Single changes to a nanobody against a ChrR-like cupin

The surface that the nanobody covered was a patch of short beta-strand segments and neighbouring loops, with a mixture of nonpolar and charged side chains. It belonged to the target, a bacterial ChrR-like cupin domain-containing protein.

Target sequence: MPALPASANLPNLLDYVRGLRESDWDAFHPGVTAHWFYKEPDGGAAAVLLRYEPGARVAEHEHVGYEHMLVLEGDEYDETGTYPAGSFVIHPPGTRHSPGSHGGCVALLIYEKAVRFVGSK

Starting nanobody: QVQLQESGGGLVQAGGSLRLSCAASGYTLSDAVVAWYRQAPGKEREFVAAITEEDKTRYADSVKGRFTISRDNAKNTVYLQMNSLKPEDTAVYYCAADIEEDGKFHLYWGQGTQVTVSS

The two are predicted to dock like this:
């Protein structure tokens, strides 16, 4: 998995996203792809761009650590509402939700630990 | 009550094939996105393949061209055909169904089936 060996500056994150090729996105969940800036092993800290296709959903999961989400394009929804582009959402440890996107979206996620799906071992 | 049961795992030589099955009770799988995930010892559970309600398929890059997901609605069963198996495919494979309940999606998991690919 990628590591970030030195400080990086992305002067315009939206321009960076527009420049990504399809080969720069990894399958992550059904209808959701990921572009990792860094990802520590064993479900550790990560910074990632997630891209939802229109109609994509992620099943209910628990945030094990703090998760910060900035919606860059489109919107994401969950049980508490809809988060349009520009939304900055913070999910503390122990919270759960089941997010999706009707029209598709791209969001930056920075999290302390990978989520745990509800009902998984 | 939704229950998923995987079967078809086992020990196979590199280059070989296996077909995994995920049979469901308590829910009609054609109404759900169904996915296969896998987890090797000491690693995160990772996405392998999915099939949507509309029969659209998705694959992790590591398995494209080798694995095929399909659905048999008459048997309420989803399959994962795994060809050209590699030692790196060794993992417990989990079937999951993404089910909407009261506006919230919940992923129901099977118990897992072990796939071991020897070199």
């Amino acid at each position: 998995m990628p590591a970030l060996p030195a400080s990086a500056n992305l002067p315009n994150l939206l321009d960076y996203v527009r420049g990504l090729r399809e080969s720069d996105w990894d399958a992550f969940h059904p209808g959701v792809t990921a572009h990792w800036f860094y990802k520590e092993p064993d479900g550790g800290a990560a910074a990632v761009l997630l891209r939802y296709e229109p109609g994509a959903r992620v099943a209910e999961h628990e945030h094990v650590g703090y998760e910060h989400m900035l919606v860059l394009e489109g919107d994401e929804y969950d049980e508490t509402g809809t988060y349009p582009a520009g939304s900055f959402v913070i999910h503390p440890p122990g919270t759960r939700h089941s997010p999706g996107s009707h029209g598709g979206c791209v969001a930056l996620l920075i999290y302390e630990k990978a989520v745990r799906f509800v009902g998984s071992k | 009550q939704v229950q998923l049961q995987e079967s078809g795992g086992g020990l196979v030589q590199a280059g070989g094939s296996l077909r995994l099955s995920c049979a469901a009770s308590g829910y009609t799988l054609s109404d759900a996105v169904v996915a296969w995930y896998r987890q090797a010892p000491g690693k995160e559970r990772e996405f392998v393949a999915a099939i949507t309600e509309e029969d659209k398929t998705r694959y992790a890059d590591s398995v494209k061209g080798r694995f095929t997901i399909s659905r048999d609605n008459a048997k309420n069963t989803v399959y994962l055909q795994m060809n050209s198996l590699k030692p790196e495919d060794t993992a417990v494979y989990y079937c999951a169904a993404d089910i909407e309940e009261d506006g919230k999606f919940h992923l129901y998991w099977g118990q897992g089936t072990q796939v071991t690919v020897s070199s």

Every structure and binding outcome here came from prediction, and none was measured. Residues are numbered sequentially along each chain, not by an antibody scheme. At each step a script made one change to the baseline, meaning the best binder design so far. The first baseline was the starting nanobody, which the model could not place on the target with confidence.

Step 1, R58K in CDR2, ranked worse than the baseline and was dropped. Lysine kept the positive charge but replaced arginine's broad guanidinium group with a compact amine. Neither design had a reliable placement, so no contact could explain the difference.

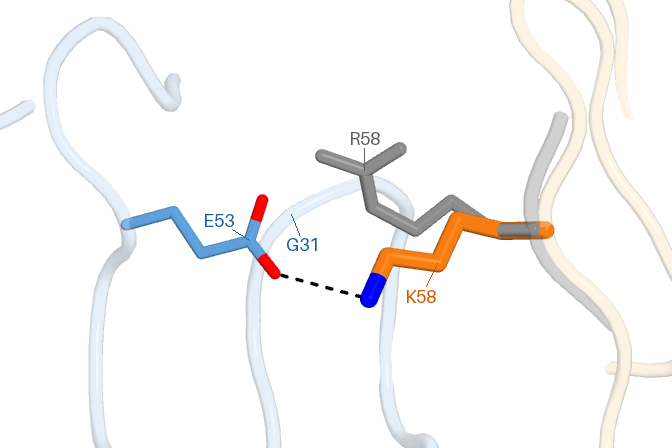
R58K, with the old side chain in gray, the new one in orange, and target residues G31 and E53 in blue. Dashes in these pictures mark polar contacts in a single prediction; the text goes by what most predictions agree on, which may be fewer bonds.

Step 2, D98K in CDR3, scored below the baseline. The change reversed a charge and lengthened the side chain. The complex was uncertain with either residue, which left the cause open, and D98 stayed.

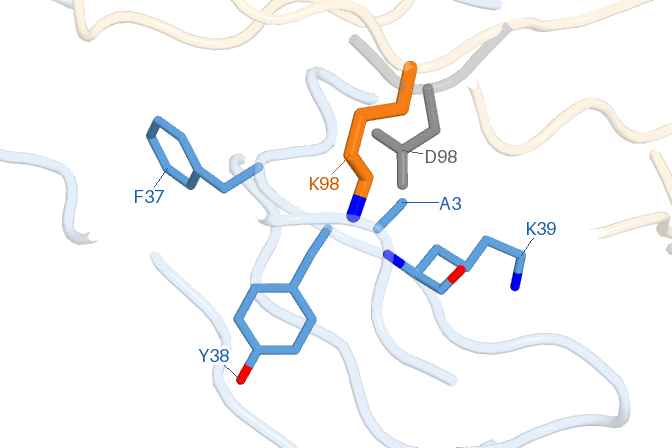
D98K with target A3, F37, Y38 and K39, the old binder overlaid on the new pose.

Step 3 tried F105E, also in CDR3, and the variant was predicted to bind worse. An aromatic ring gave way to a carboxylate. The loss of nonpolar surface may have mattered, but there was no trustworthy interface to check this against. Phenylalanine was retained.

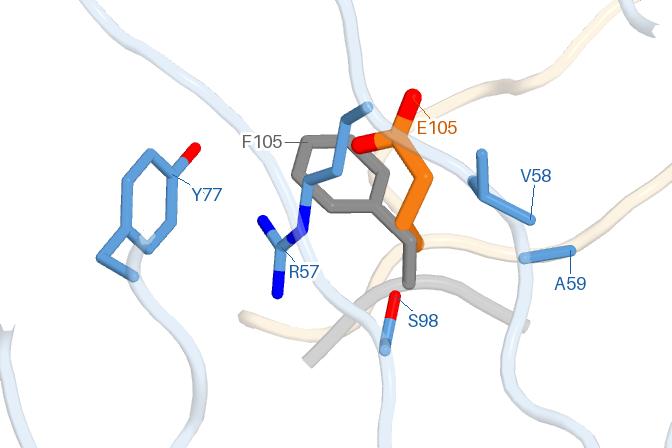
F105E with target R57, V58, A59, Y77 and S98.

Step 4, L107D, made the nanobody less likely to bind, by the model. This CDR3 position went from hydrophobic to short and acidic. Aspartate is costly to bury, although the binder's placement was too uncertain to say whether that applied. The change was discarded.

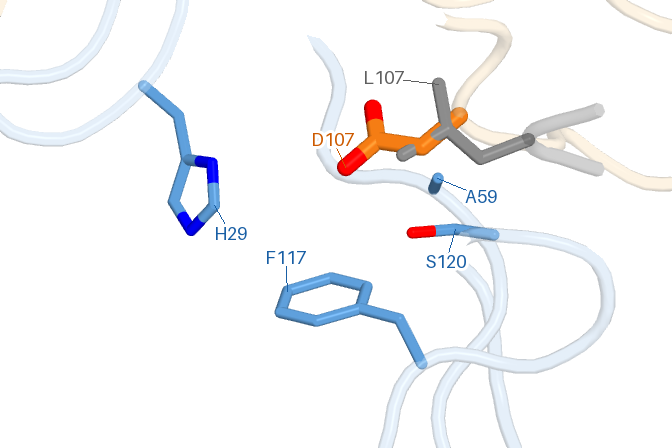
L107D with target H29, A59, F117 and S120.

Step 5, L107V, ranked worse as well. Valine kept the position nonpolar while shortening it by a carbon, which suggested that hydrophobic character alone was not enough. The pose remained unresolved, and the starting sequence was still the baseline.

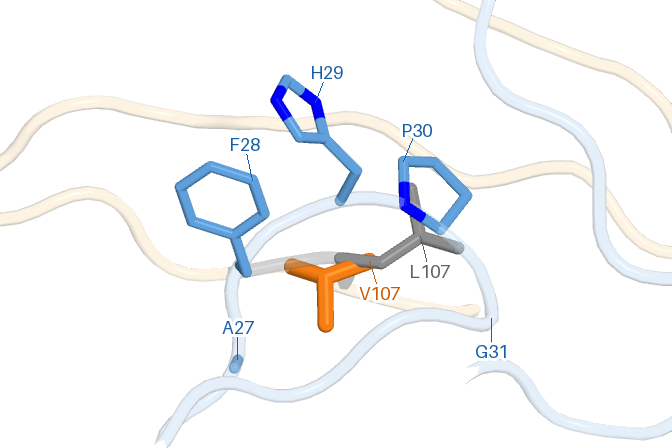
L107V with target A27, F28, H29, P30 and G31, the old binder overlaid on the new pose.

In step 6, Y59H in CDR2 scored below the baseline and was set aside. Histidine offered a smaller, more polar ring than tyrosine. With no dependable complex before or after, the result had no structural explanation.

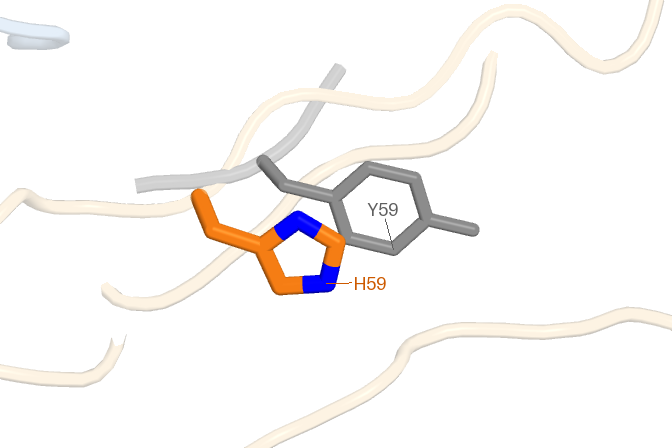
Y59H, with no target residue near enough to be drawn.

Step 7, Y108E in CDR3, ranked better and became the baseline. The model now settled on a placement for the nanobody, yet E108 made no consistent contact with the target. The benefit of trading an aromatic ring for an acid was therefore unexplained by its contacts. It may have been indirect, perhaps through the conformation of CDR3.

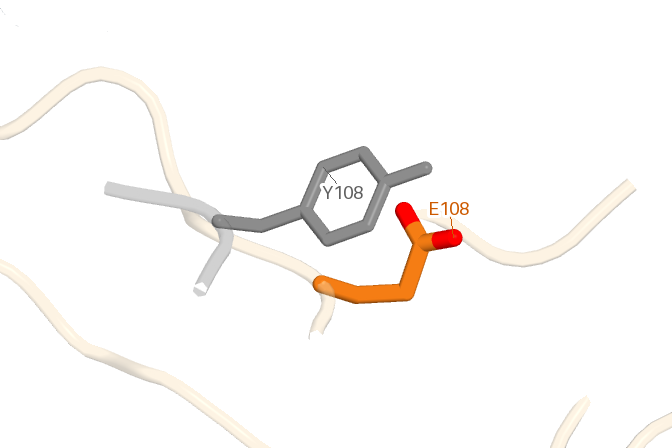
Y108E, with no target residue within drawing distance.

Step 8 added H106M to that baseline, and the design was predicted to bind far worse. H106, in CDR3, had no stable contact with the target, but with methionine there the whole placement became uncertain again. No lost contact of the histidine accounted for this, so a role in shaping the loop was one possibility. H106 stayed.

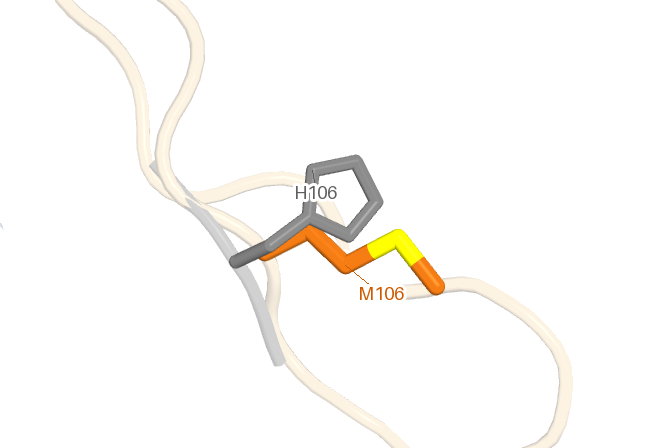
H106M, with the variant overlaid on the earlier design's pose and no target residue near enough to be drawn.

Step 9, R58M, scored far above the baseline. In the Y108E design, the binder's R58 had formed a salt bridge with target E53. Methionine gave that up and lay against target A27, H29 and P30. A methyl group and two rings offer a good surface for a flexible, uncharged chain, and covering them was probably worth more than an ion pair competing with water. The baseline became R58M + Y108E.

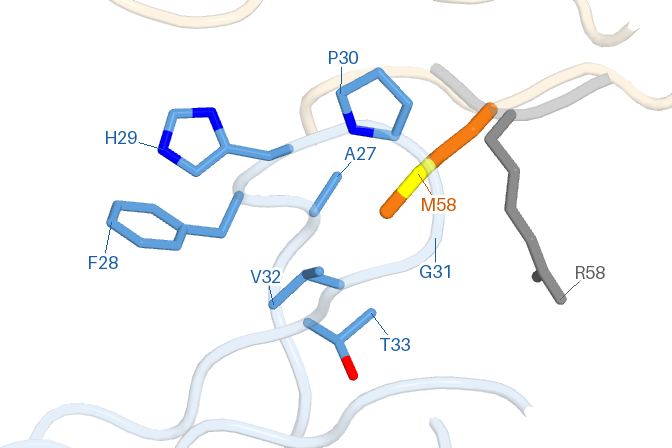
R58M with the target stretch from A27 to T33, including H29 and P30.

With F105W in step 10, the design ranked worse. The binder's F105 had rested against target R57, and tryptophan did the same. Either ring can pair well with arginine, so the contacts did not explain the drop, though the larger indole found no additional partner. The baseline was unchanged.

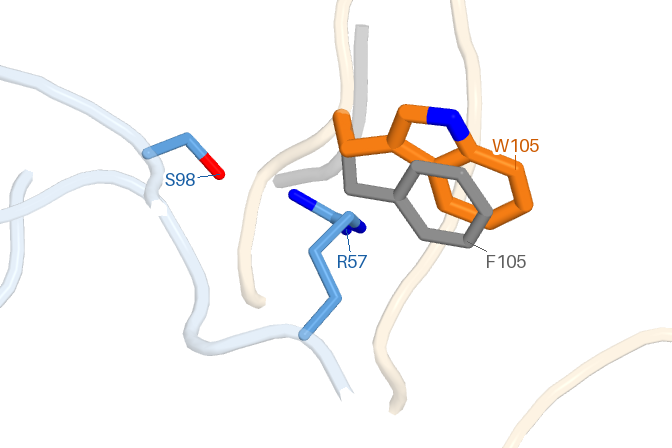
F105W with target R57 and S98.

Step 11, M58T, left the design less likely to bind, by the model. Methionine's packing against target A27, H29 and P30 disappeared, and threonine made no lasting contact in its place. Its short, branched side chain probably could not reach that surface. M58 was kept.

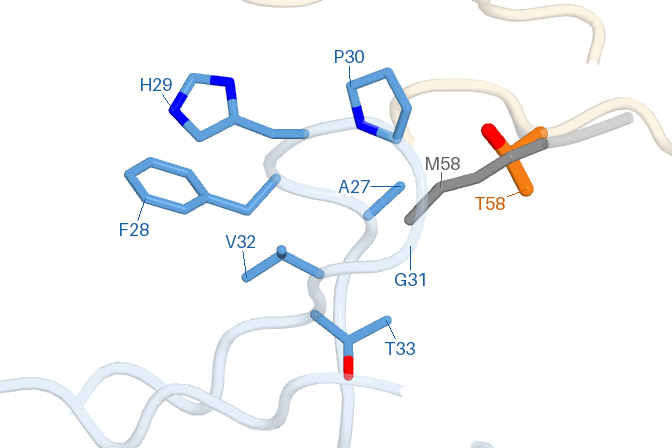
M58T with target A27, F28, H29, P30, G31, V32 and T33.

Step 12, F105D, scored below the baseline and was dropped. Aspartate still touched target R57, as phenylalanine had, and even added a salt bridge to it. The new ion pair apparently did not repay the loss of the ring and the cost of stripping water from two charges. Glutamate, tryptophan and aspartate had now all lost to phenylalanine, suggesting a preference for a nonpolar ring of moderate size.

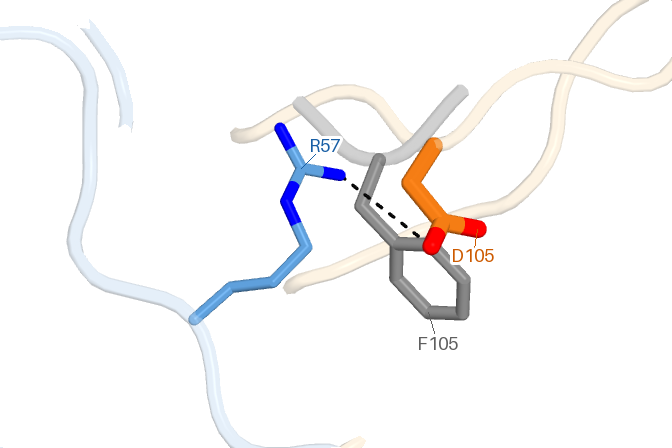
F105D with target R57, the old binder overlaid on the new pose.

In step 13, the M58K variant was predicted to bind far worse, and methionine stayed. Lysine formed a salt bridge with target E53, as arginine once had, and lost the contacts with target A27, H29 and P30. Lysine and methionine are both long and unbranched, so the charge was the likely cause. This mirrored step 9, where moving from the ion pair to the packed arrangement had brought a large gain.

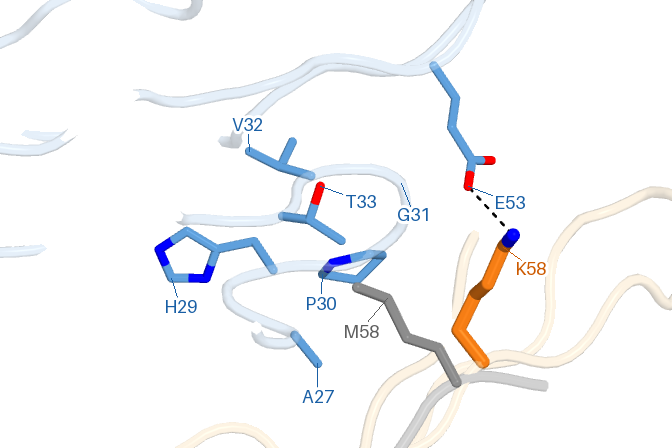
M58K with target A27, H29, P30, G31, V32, T33 and E53.

Step 14, M58F, ranked worse. Phenylalanine kept the contact with target P30 and reached G31, but lost A27 and H29. Elsewhere, the binder's own E53 gained a salt bridge with target R57, and binder F105 gained a backbone-to-backbone hydrogen bond with target E60. Despite those additions, the change was not kept. A rigid ring probably followed the surface around target H29 less closely than methionine did.

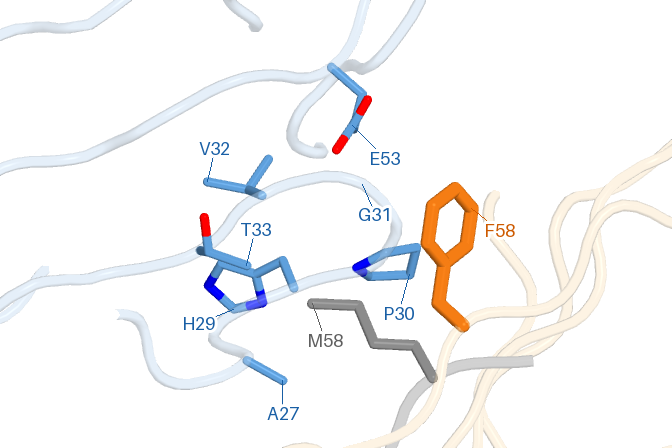
M58F with target A27, H29, P30, G31, V32, T33 and E53.

Step 15, A50K in CDR2, scored far below the baseline and was rejected. The alanine had sat against target P30, and with lysine the model could no longer place the nanobody reliably. A long, charged chain probably did not fit where a methyl group had met the proline ring, although this one variant could not separate size from charge.

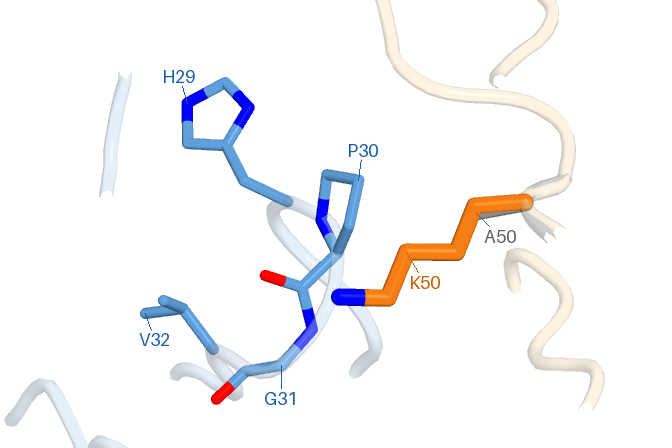
A50K with target H29, P30, G31 and V32, the variant overlaid on the earlier design's pose.

Step 16, L107I, was predicted to bind better and was carried forward. Leucine had touched target A59 and F117, whereas isoleucine touched target V58 and A59. Other contacts appeared too: binder A35 and Y37 came against target P30, and binder E44 hydrogen-bonded to the backbone of target G43. Moving the side chain's branch nearer the backbone may have let the whole face seat more closely. Valine shares that branching and had ranked worse, as had aspartate, so nonpolar bulk probably mattered too. Those two were tried on the starting sequence, however, which limited the comparison.

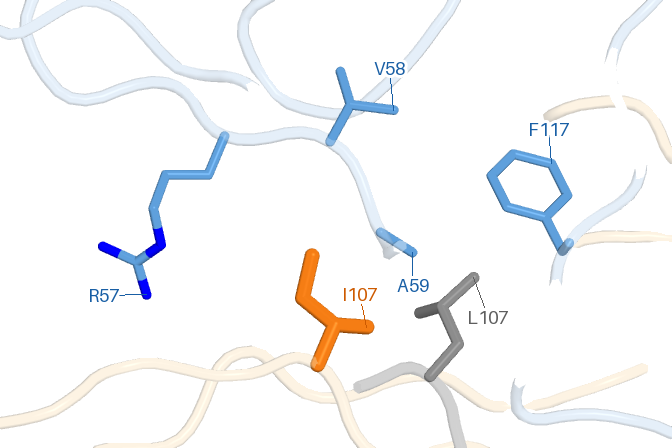
L107I with target R57, V58, A59 and F117.

The best design overall was R58M + L107I + Y108E. It ranked far better than the start, and its interface was predicted with confidence.

Final nanobody: QVQLQESGGGLVQAGGSLRLSCAASGYTLSDAVVAWYRQAPGKEREFVAAITEEDKTMYADSVKGRFTISRDNAKNTVYLQMNSLKPEDTAVYYCAADIEEDGKFHIEWGQGTQVTVSS

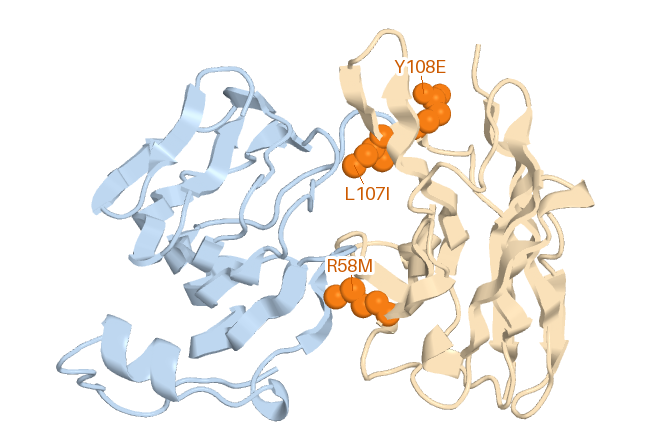
The whole final complex, with the target in pale blue, the binder in pale orange and the side chains changed by R58M + L107I + Y108E as orange spheres.

The predictions favored a binder that surrounded target H29 and P30 with closely fitting, uncharged side chains. Binder V33, A35, Y37, F47, A50 and M58 all met the proline, with Y37 also hydrogen-bonding to target H29 and F47 extending over target A27 to H29. Position 58 did best with a long, flexible, nonpolar chain, and position 50 with its small alanine. On a second patch, the model preferred phenylalanine at 105 against target R57 and isoleucine at 107 against target V58 and A59, while binder D98 paired with the charge of target R57. Without any steady contact of their own, H106 was favored over methionine and E108 over tyrosine.

The framework carried much of the remaining interface, though no step tested it. Binder Y37, R45 and W109 lay against target F117, and binder K43 and E44 formed salt bridges with target D42 and K39, respectively. Binder D61 sat near the like charge of target D26, a possible weak point.

The changes to avoid, according to the predictions, were a positive charge at binder position 58, lysine at 50 and methionine at 106 above all. Threonine or phenylalanine at 58, histidine at 59, charge reversal at 98, an acid or a larger ring at 105, and shorter side chains at 107 also ranked worse. At both 58 and 105, the model favored a well-fitted nonpolar side chain over one that made a salt bridge.